# Designing an antibody Fv against citrate lyase acyl carrier protein

A phenylalanine juts from a β-strand of the citrate lyase acyl carrier protein of Blautia, offering a greasy ring on a surface rich in charged side chains. This surface is the target of an antibody Fv.

The target sequence: MKIIRNAVAGTLESSDLFIQVEPDEKELHLEIDSVVANQYMNAIRAAVMKTLDEFHVTTGKIFIKDKGALDCVICARMETALKRGGVEES

The starting Fv: VH: EVQLQQSGPGLVKPSQTLSLTCAISGDSISGGVNYLNWIRQSPSRGLEWLGRTLINIVPFNDYAVSVKSRITINPDTSKNQFSLQLNSVTPEDTAVYYCARWSMDYLADTEPKYKVVWGQGTMVTVSS VL: QAVVTQPASVSGSPGQSITISCTGTSSDIGRYNYFSWYQQHPGKAPKLIIYEVSKRPSGISYRFSGSKSGNTASLTISGLQAEDEANYYCSSYAGGYSFGGGTKVTVL

In silico complex, binder last:
Amino acid sequence: MKIIRNAVAGTLESSDLFIQVEPDEKELHLEIDSVVANQYMNAIRAAVMKTLDEFHVTTGKIFIKDKGALDCVICARMETALKRGGVEES
Amino acid sequence: EVQLQQSGPGLVKPSQTLSLTCAISGDSISGGVNYLNWIRQSPSRGLEWLGRTLINIVPFNDYAVSVKSRITINPDTSKNQFSLQLNSVTPEDTAVYYCARWSMDYLADTEPKYKVVWGQGTMVTVSS
Amino acid sequence: QAVVTQPASVSGSPGQSITISCTGTSSDIGRYNYFSWYQQHPGKAPKLIIYEVSKRPSGISYRFSGSKSGNTASLTISGLQAEDEANYYCSSYAGGYSFGGGTKVTVL
């Protein structure tokens, strides 16, 4: 999957996250700001990277504001953002 | 209606810092997804994107390679403004400078709609 | 780093259709749906007329249409009018914004 346009998923409500994706020709940029970063940043990044790996995303800019989402919510919102902003490569 | 009003000096001496401010009215920059951009235009180089700051989701600055070592873009959400600082200017930095707000109108269940508003432009001359 | 090119000028008579091309120099430019077109009249800031290849913002006449084929985006102005005389810039984004050199449209 390649990110070809701007897209968003999720909300800024408690226990949710907001994800924004946009194109990048050369690199994968992942920026995460989380209210629970001090304790859980590694787990948040792992859930995000799991979804990126599943869809074979290697380029793009991804911006995430986390308000304490569970891993299942992180994965679901990430998938939604990728489907909205991306296209499957043949 | 959203409007962008620019301010700052029109004449800057070489080696000094160019400083411009863009004030936004009719909407708050602390809500929604906002990209706050500076663009310049000269007869020799045409339209040239200098950089942006992303606010409200994660702090992120993205600068054009040509100016990356000299540029700073700062949001000020309390004043509903953002600024440009370009250090160590030369006569080649002479241009009309524009601020621009690129926003995504996020609606549930739909793709975001892209909205662009430009400031009026500020002619900046770099001359001794 | 994405670089796009445009013709320097295009002219047409009132009522005709004209097309302005915008060609990427990189092989991946054509994969993105992030081409935009801006109209600029003398002494004014640019105005967005087409985004994401073919989408019109609210208030933009349907005489303006956009398309993409391979590595080339196109802006078509149908029913050419005197007020369409302006400079037109394409832009693309893929990790940074690039503007084309601009196309001066002259209405004969």

Every structure here is computed, and every effect on binding is a model's judgment of the interface, not a measurement. HC and LC mark the binder's heavy and light chains, and residues without a prefix belong to the target. Numbering is sequential along each chain. Each design is built on the baseline, the best design so far, and compared with it.

## HC Asp109Tyr + LC Gly95Ala

Do marginal positions matter, when HC Asp109 only grazes Arg84 and LC Gly95 skims Lys61 and the Pip23 loop, meaning Pro23 through Glu25? Predicted affinity falls. The tyrosine finds no lasting partner and the alanine just reaches Glu25. Losing an acid near Arg84 or crowding the loop could each be responsible.

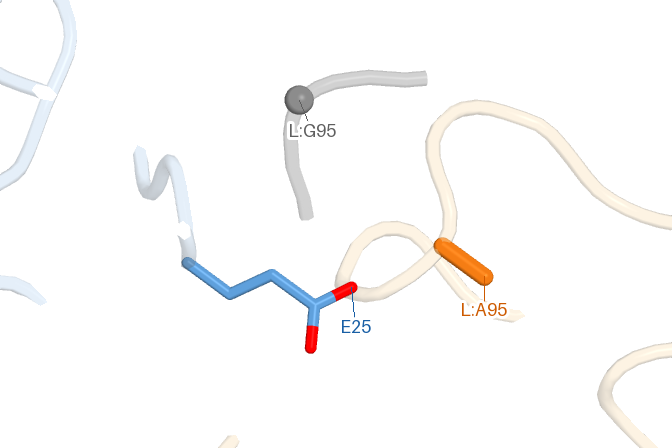
LC Gly95Ala near Glu25, with the old binder laid onto the new pose, the old residue gray, the new one orange and the target blue. These views use one predicted model apiece and draw its polar contacts as dashes; the discussion ignores those that don't recur across predictions.

## HC Val58Asp + HC Phe60Gln + LC Ser26Thr

HC Val58 and HC Phe60 rest against Glu31 and Phe63, while LC Ser26 has no stable contact. How do polar side chains fare here? The design ranks far lower, and no reliable pose emerges. Plausibly, Phe63 loses its nonpolar cover while Glu31 and Asp33 repel the new aspartate.

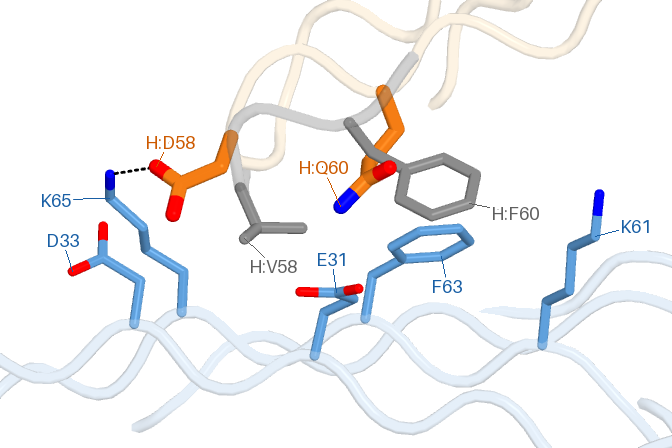
HC Val58Asp + HC Phe60Gln with Glu31, Asp33, Lys61 and Phe63.

## LC Arg31Asp + LC Gly95Ser

LC Arg31 pairs with Glu89 but lies against the like-charged Lys2. What comes of reversing its charge and adding a serine beside the Pro23 loop? Predicted affinity is about unchanged, so the baseline stays. The aspartate forms a salt bridge with Lys2, and the serine brushes Glu25 and Lys26. Gains and costs may cancel.

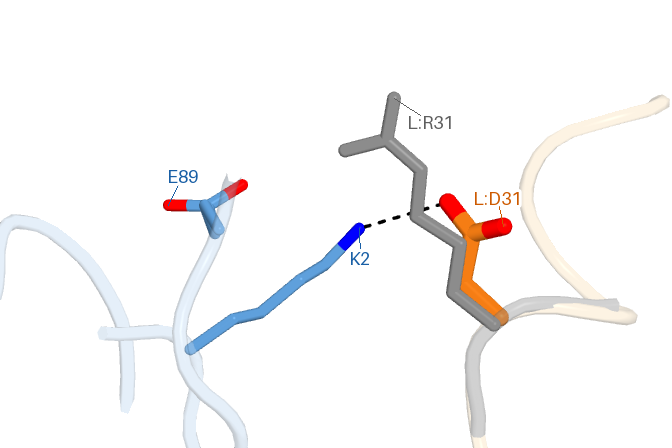
LC Arg31Asp with Lys2 and Glu89.

## HC Val58Ile + LC Tyr34Phe

What if HC Val58, which contacts Glu31, Asp33 and Phe63, grows by a carbon while LC Tyr34, hydrogen-bonded to Asn6, sheds its hydroxyl? The pair is predicted to destabilize the complex. Isoleucine also reaches Ile32, and phenylalanine meets Asn6 without the hydrogen bond. That loss or the added bulk may be the cost.

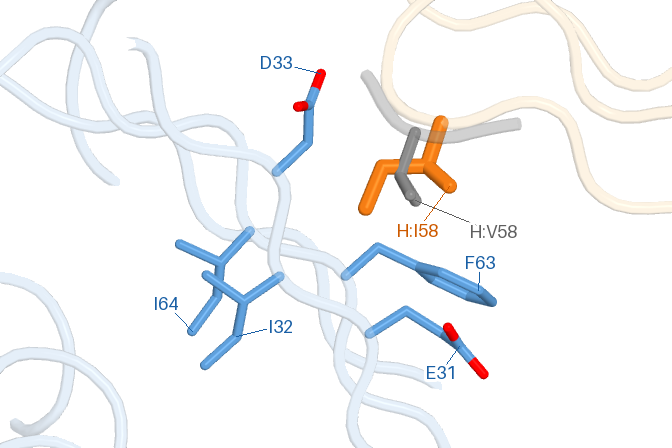
HC Val58Ile with Glu31, Ile32, Asp33 and Phe63.

## HC Tyr35His + HC Phe60Tyr

HC Tyr35 hydrogen-bonds to Gln20 and Glu22, and HC Phe60 lies across Glu31, Lys61 and Phe63. Does the choice of ring matter? The design ranks about level and is not kept. Histidine retains the Gln20 bond, though not the one to Glu22, and tyrosine covers the same neighbors, which probably preserves the essentials.

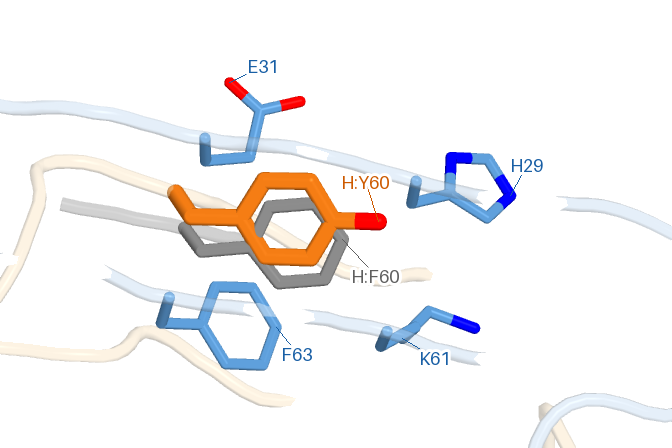
HC Phe60Tyr with Glu31, Lys61 and Phe63.

## HC Tyr35Phe + LC Asn33Lys + LC Gly95Arg

Suppose HC Tyr35 gives up its hydroxyl, while positive charges replace LC Asn33, backbone-bonded to Ile4, and LC Gly95. What follows? Predicted affinity falls sharply, and the model cannot place the binder with confidence. Lost hydrogen bonding to Gln20 and bulky cations near the target's lysines are both possible causes.

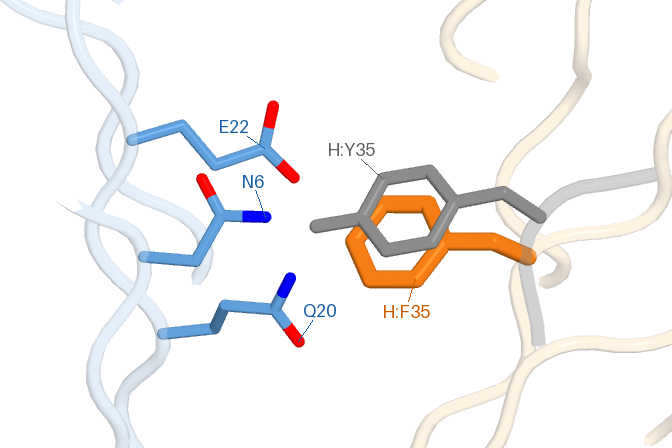
HC Tyr35Phe with Asn6, Gln20 and Glu22.

## LC Lys55Tyr + LC Gly95Lys

LC Lys55 sits near the positive Arg5, and LC Gly95 near Asp24, Glu25 and Lys61. What does moving a lysine between these positions do? This design ranks far lower. The tyrosine grazes Arg5, which gains a salt bridge to LC Glu52, but the lysine hardly engages Glu25. The loop may leave little room for a side chain at LC position 95.

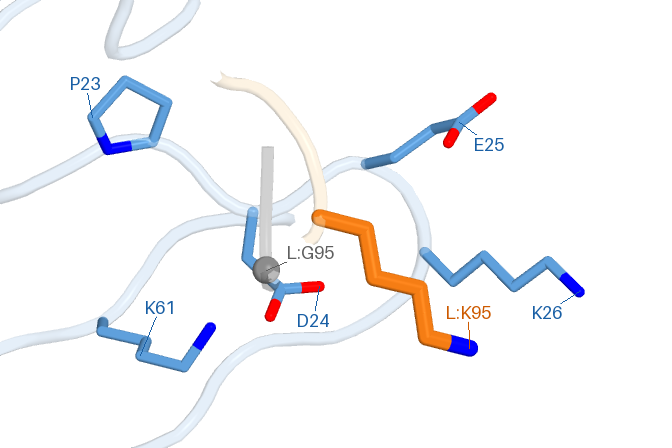
LC Gly95Lys with Pro23, Asp24, Glu25, Lys26 and Lys61.

## HC Trp102Phe + LC Arg31Asp

How does the charge reversal beside Lys2 fare when paired with a smaller ring at HC Trp102, which has no steady target contact? Predicted affinity rises, and both replacements enter the baseline. LC Asp31 again pairs with Lys2, LC Ser27 gains a hydrogen bond to Glu25, and HC Phe102 stays off the target. Turning repulsion into attraction probably helps. Since the earlier pairing was neutral, either its serine masked a gain or the phenylalanine contributes indirectly.

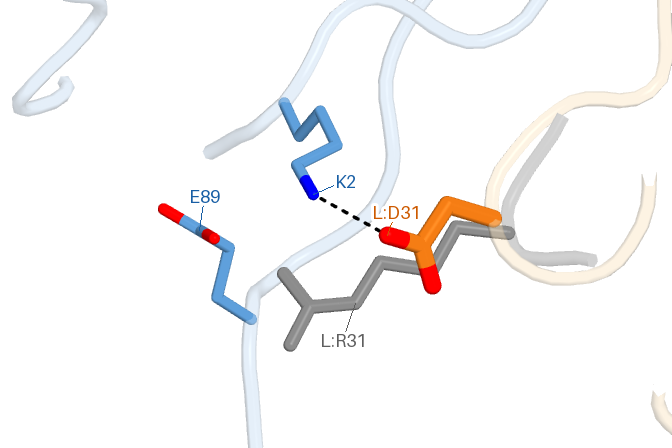
LC Arg31Asp beside Lys2 and Glu89.

## HC Tyr35Phe + LC Tyr32Leu + LC Tyr93Ser

HC Tyr35 now bonds to Asn6, Gln20 and Glu22, LC Tyr32 lies against Lys2, Ile4, Pro23 and Glu25, and LC Tyr93 bonds to Glu22 and Lys61. What happens when all three change? The complex is predicted to be greatly destabilized, with no trustworthy pose. These tyrosines likely supply both shape and hydrogen bonds, though their shares cannot be separated.

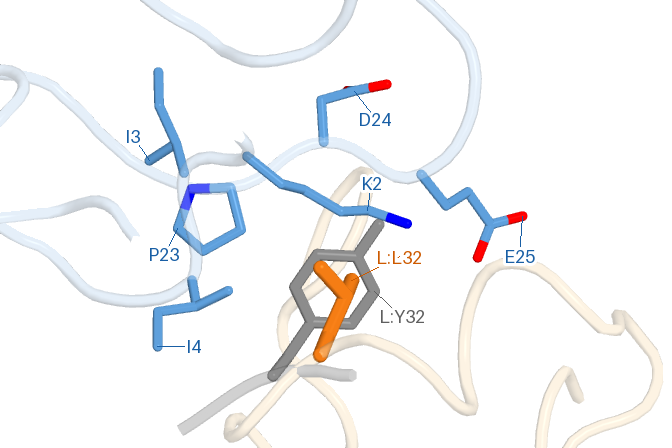
LC Tyr32Leu with Lys2, Ile4, Pro23 and Glu25.

## HC Met104Leu + HC Thr110Gly + HC Val116Trp

Of these CDR-H3 residues, only HC Met104 steadily meets the target, at Asn6, Val8 and Gln20. How does the reworked loop rank? It ranks lower. Leucine keeps only Asn6, the other two still make no lasting contact, and HC Tyr106 leaves Phe18. The glycine and tryptophan may shift the loop, so leucine need not be at fault.

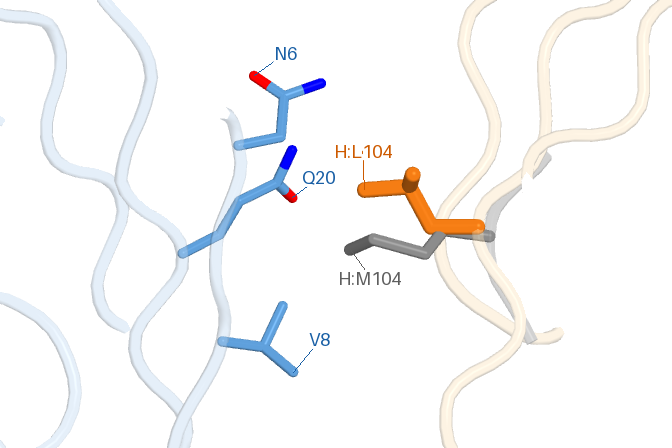
HC Met104Leu with Asn6, Val8 and Gln20.

## HC Val58Gly + HC Tyr106Glu + LC Tyr34Ser

HC Val58 contacts Phe63 and the Glu31 strand, HC Tyr106 covers Val8 and Phe18, and LC Tyr34 meets Ile4, Asn6 and Pro23. What does shrinking them all do? It is predicted to stabilize the complex, and this design becomes the baseline. The glycine and serine make only glancing contact, the glutamate rests on Leu12, and HC Phe60 now reaches Ile32 and Asp33. The contacts do not readily explain the gain, although less bulk might let the Fv settle differently.

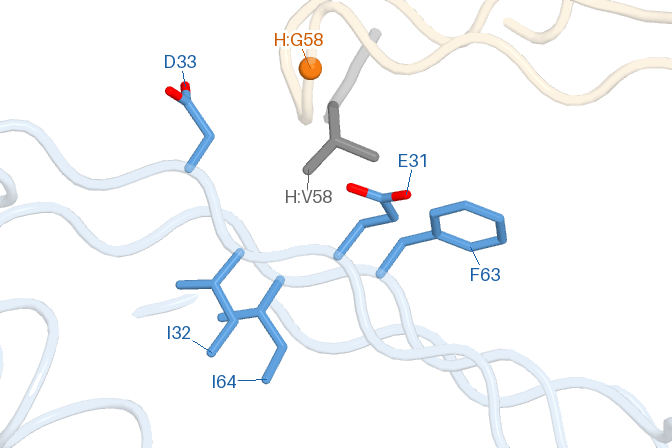
HC Val58Gly with Glu31, Ile32, Asp33 and Phe63.

## HC Tyr114Phe + LC Asp31Leu + LC Glu52Arg

HC Tyr114 hydrogen-bonds to Asn6, while LC Asp31 and LC Glu52 pair with Lys2 and Arg5. How does different chemistry suit this stretch? Predicted affinity falls steeply. The hydrogen bond and salt bridges vanish, leaving leucine against Lys2 and arginine at the edge of Arg5 and Asn6. This basic segment appears to prefer acidic partners.

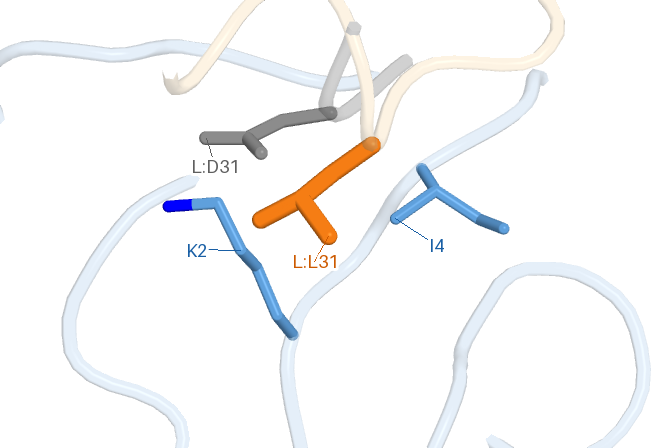
LC Asp31Leu with Lys2 and Ile4.

## HC Met104Ile + LC Ser34Arg

What if HC Met104, resting on Val8, becomes branched, and LC Ser34, just within reach of Ile4 and Pro23, becomes long and positive? The result ranks far lower. Isoleucine only skims Val8 and Phe18, while arginine bonds to Asn6 and presses against Arg5 and Pro23. Its added contacts may not repay a like charge beside Arg5 and a looser fit at Val8.

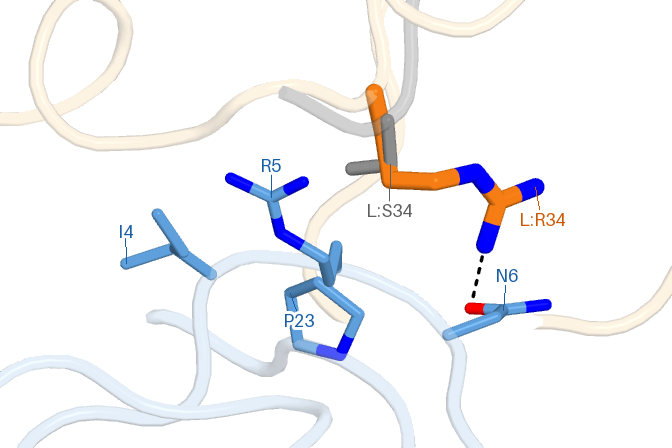
LC Ser34Arg with Ile4, Arg5, Asn6 and Pro23.

## LC Asp31Met + LC Lys55Tyr

LC Asp31 attracts Lys2, whereas LC Lys55 faces the like-charged Arg5. What is the net effect of neutralizing both? Predicted affinity falls. Methionine touches Lys2 without a salt bridge, and tyrosine makes no stable contact. The lost attraction probably outweighs any relief near Arg5.

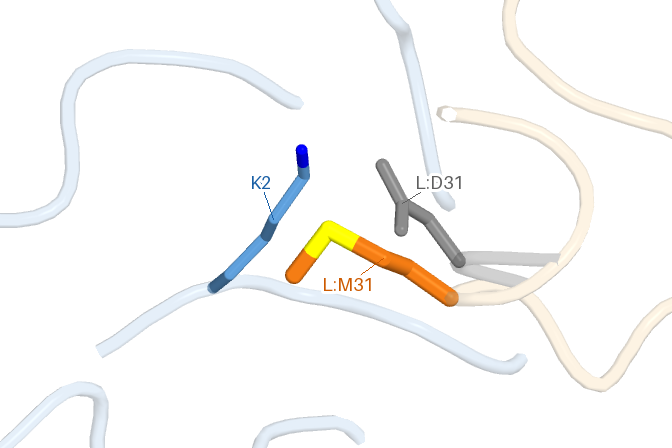
LC Asp31Met with Lys2.

## HC Phe102Trp + LC Asp31Arg + LC Ser34Tyr

HC Phe102 is off the target, LC Asp31 holds Lys2, and LC Ser34 grazes Ile4 and Pro23. How do the starting residues behave in this setting? Restoring them is predicted to destabilize the complex strongly. Arginine returns to Glu89, tyrosine leans on Pro23, and LC Ala94 loses Pro23 and Asp24. Both the missing Lys2 bridge and the renewed bulk could contribute.

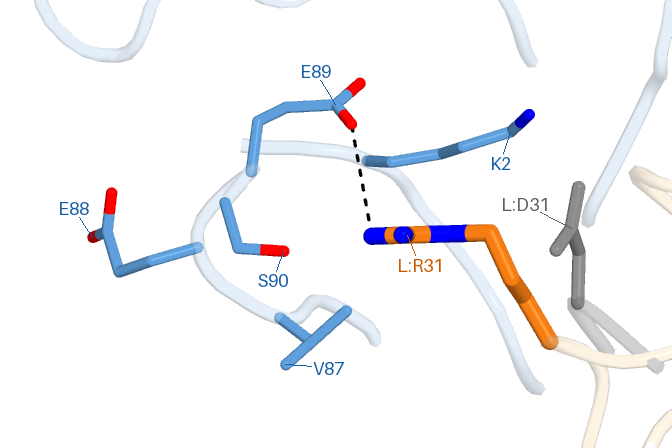
LC Asp31Arg with Lys2, Glu88 and Glu89.

## HC Ser103Thr + HC Met104Leu + HC Asp105Glu

HC Met104 touches Val8, and its flanking residues have no steady target contact. What do conservative replacements at all three bring? The design ranks higher and becomes the baseline. Leucine contacts both Val8 and Phe18, while its neighbors remain unengaged. Fuller cover of this hydrophobic patch is a likely reason. The same leucine appeared in a lower-ranked design, so its value seems to depend on the surrounding loop.

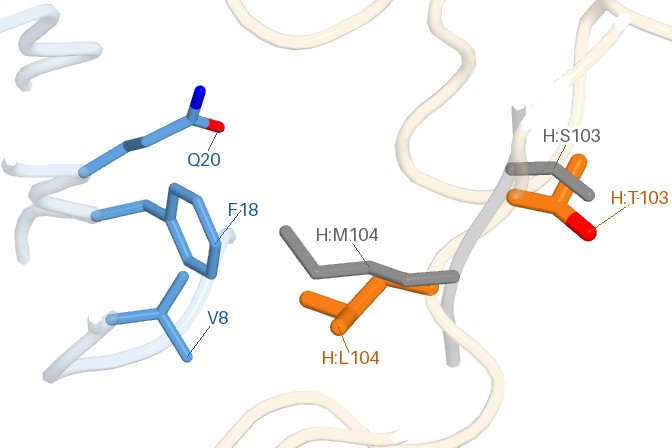
HC Met104Leu + HC Ser103Thr with Val8, Phe18 and Gln20.

## HC Val33Leu + HC Leu54Glu

HC Val33 sits against Phe18 and HC Leu54 against Phe63. What happens when one grows and the other takes a charge? Predicted affinity falls a long way. The new leucine shifts to Gln20, the glutamate finds no partner, and HC Phe60 loses Ile32, Asp33 and Ile64. The target's rings probably need closely fitted nonpolar neighbors.

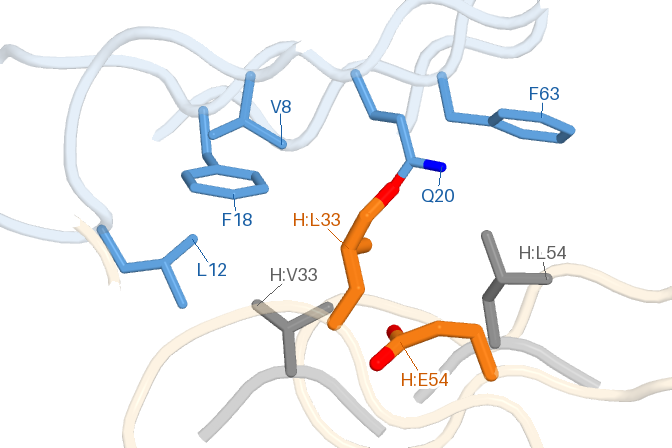
HC Val33Leu + HC Leu54Glu with Phe18, Gln20 and Phe63.

## LC Tyr32Asp + LC Tyr93Asn

LC Tyr32 spans Lys2, Ile4 and Pro23, and LC Tyr93 lies on Pro23 while bonding to Glu22. How do small polar residues compare? They rank far lower. Both make only faint contact, and LC Ala94 and LC Gly95 lose their hold on Pro23. No bridge to Lys2 appears for the new aspartate, which suggests that charge cannot stand in for aromatic shape here.

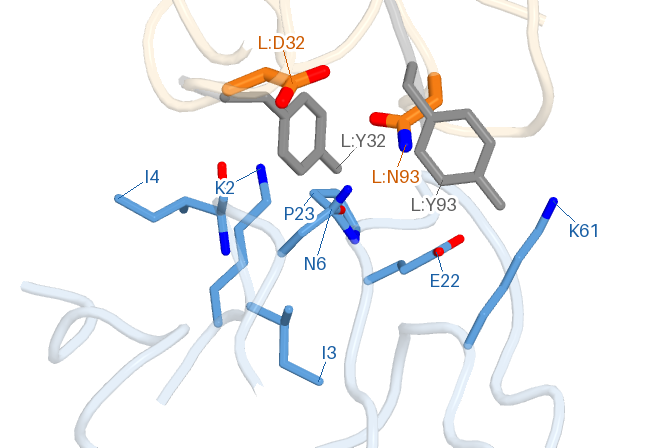
LC Tyr32Asp + LC Tyr93Asn with Lys2, Ile4, Glu22 and Pro23.

## The resulting Fv and what the target wants

The best design carries HC Val58Gly + HC Trp102Phe + HC Ser103Thr + HC Met104Leu + HC Asp105Glu + HC Tyr106Glu + LC Arg31Asp + LC Tyr34Ser. It ranks far higher than the start, and its interface is predicted with confidence.

Its sequence: VH: EVQLQQSGPGLVKPSQTLSLTCAISGDSISGGVNYLNWIRQSPSRGLEWLGRTLINIGPFNDYAVSVKSRITINPDTSKNQFSLQLNSVTPEDTAVYYCARFTLEELADTEPKYKVVWGQGTMVTVSS VL: QAVVTQPASVSGSPGQSITISCTGTSSDIGDYNSFSWYQQHPGKAPKLIIYEVSKRPSGISYRFSGSKSGNTASLTISGLQAEDEANYYCSSYAGGYSFGGGTKVTVL

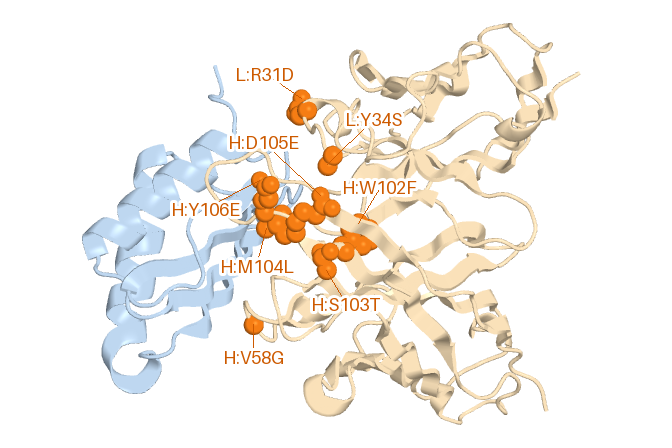
The whole final complex, with the target pale blue, the binder pale orange and the side chains that differ from the start as orange spheres.

Because every design combines replacements, preferences at single positions are inferences. Over the target's strands, the predictions favor fitted nonpolar side chains: HC Val33, HC Ile57 and HC Leu107 on Phe18, HC Leu104 across Val8 and Phe18, and HC Leu54 and HC Phe60 on Phe63. Beside these, they favor a hydrogen-bonding ring at HC position 35 for Gln20, and LC Tyr32 and LC Tyr93 around Pro23, the latter bonded to Glu22. At the rim, they favor acids facing the target's bases: LC Asp31 at Lys2, LC Glu52 at Arg5 and HC Asp109 at Arg84. Backbone hydrogen bonds tie LC Asn33 to Ile4 and LC Gly95 to Pro23.

The predictions also lean toward small residues at HC position 58 and LC positions 34 and 95. They disfavor acids beside Phe63, new positive charges near Lys2, Arg5 or the Pro23 loop, and trading the central aromatic rings for small polar groups.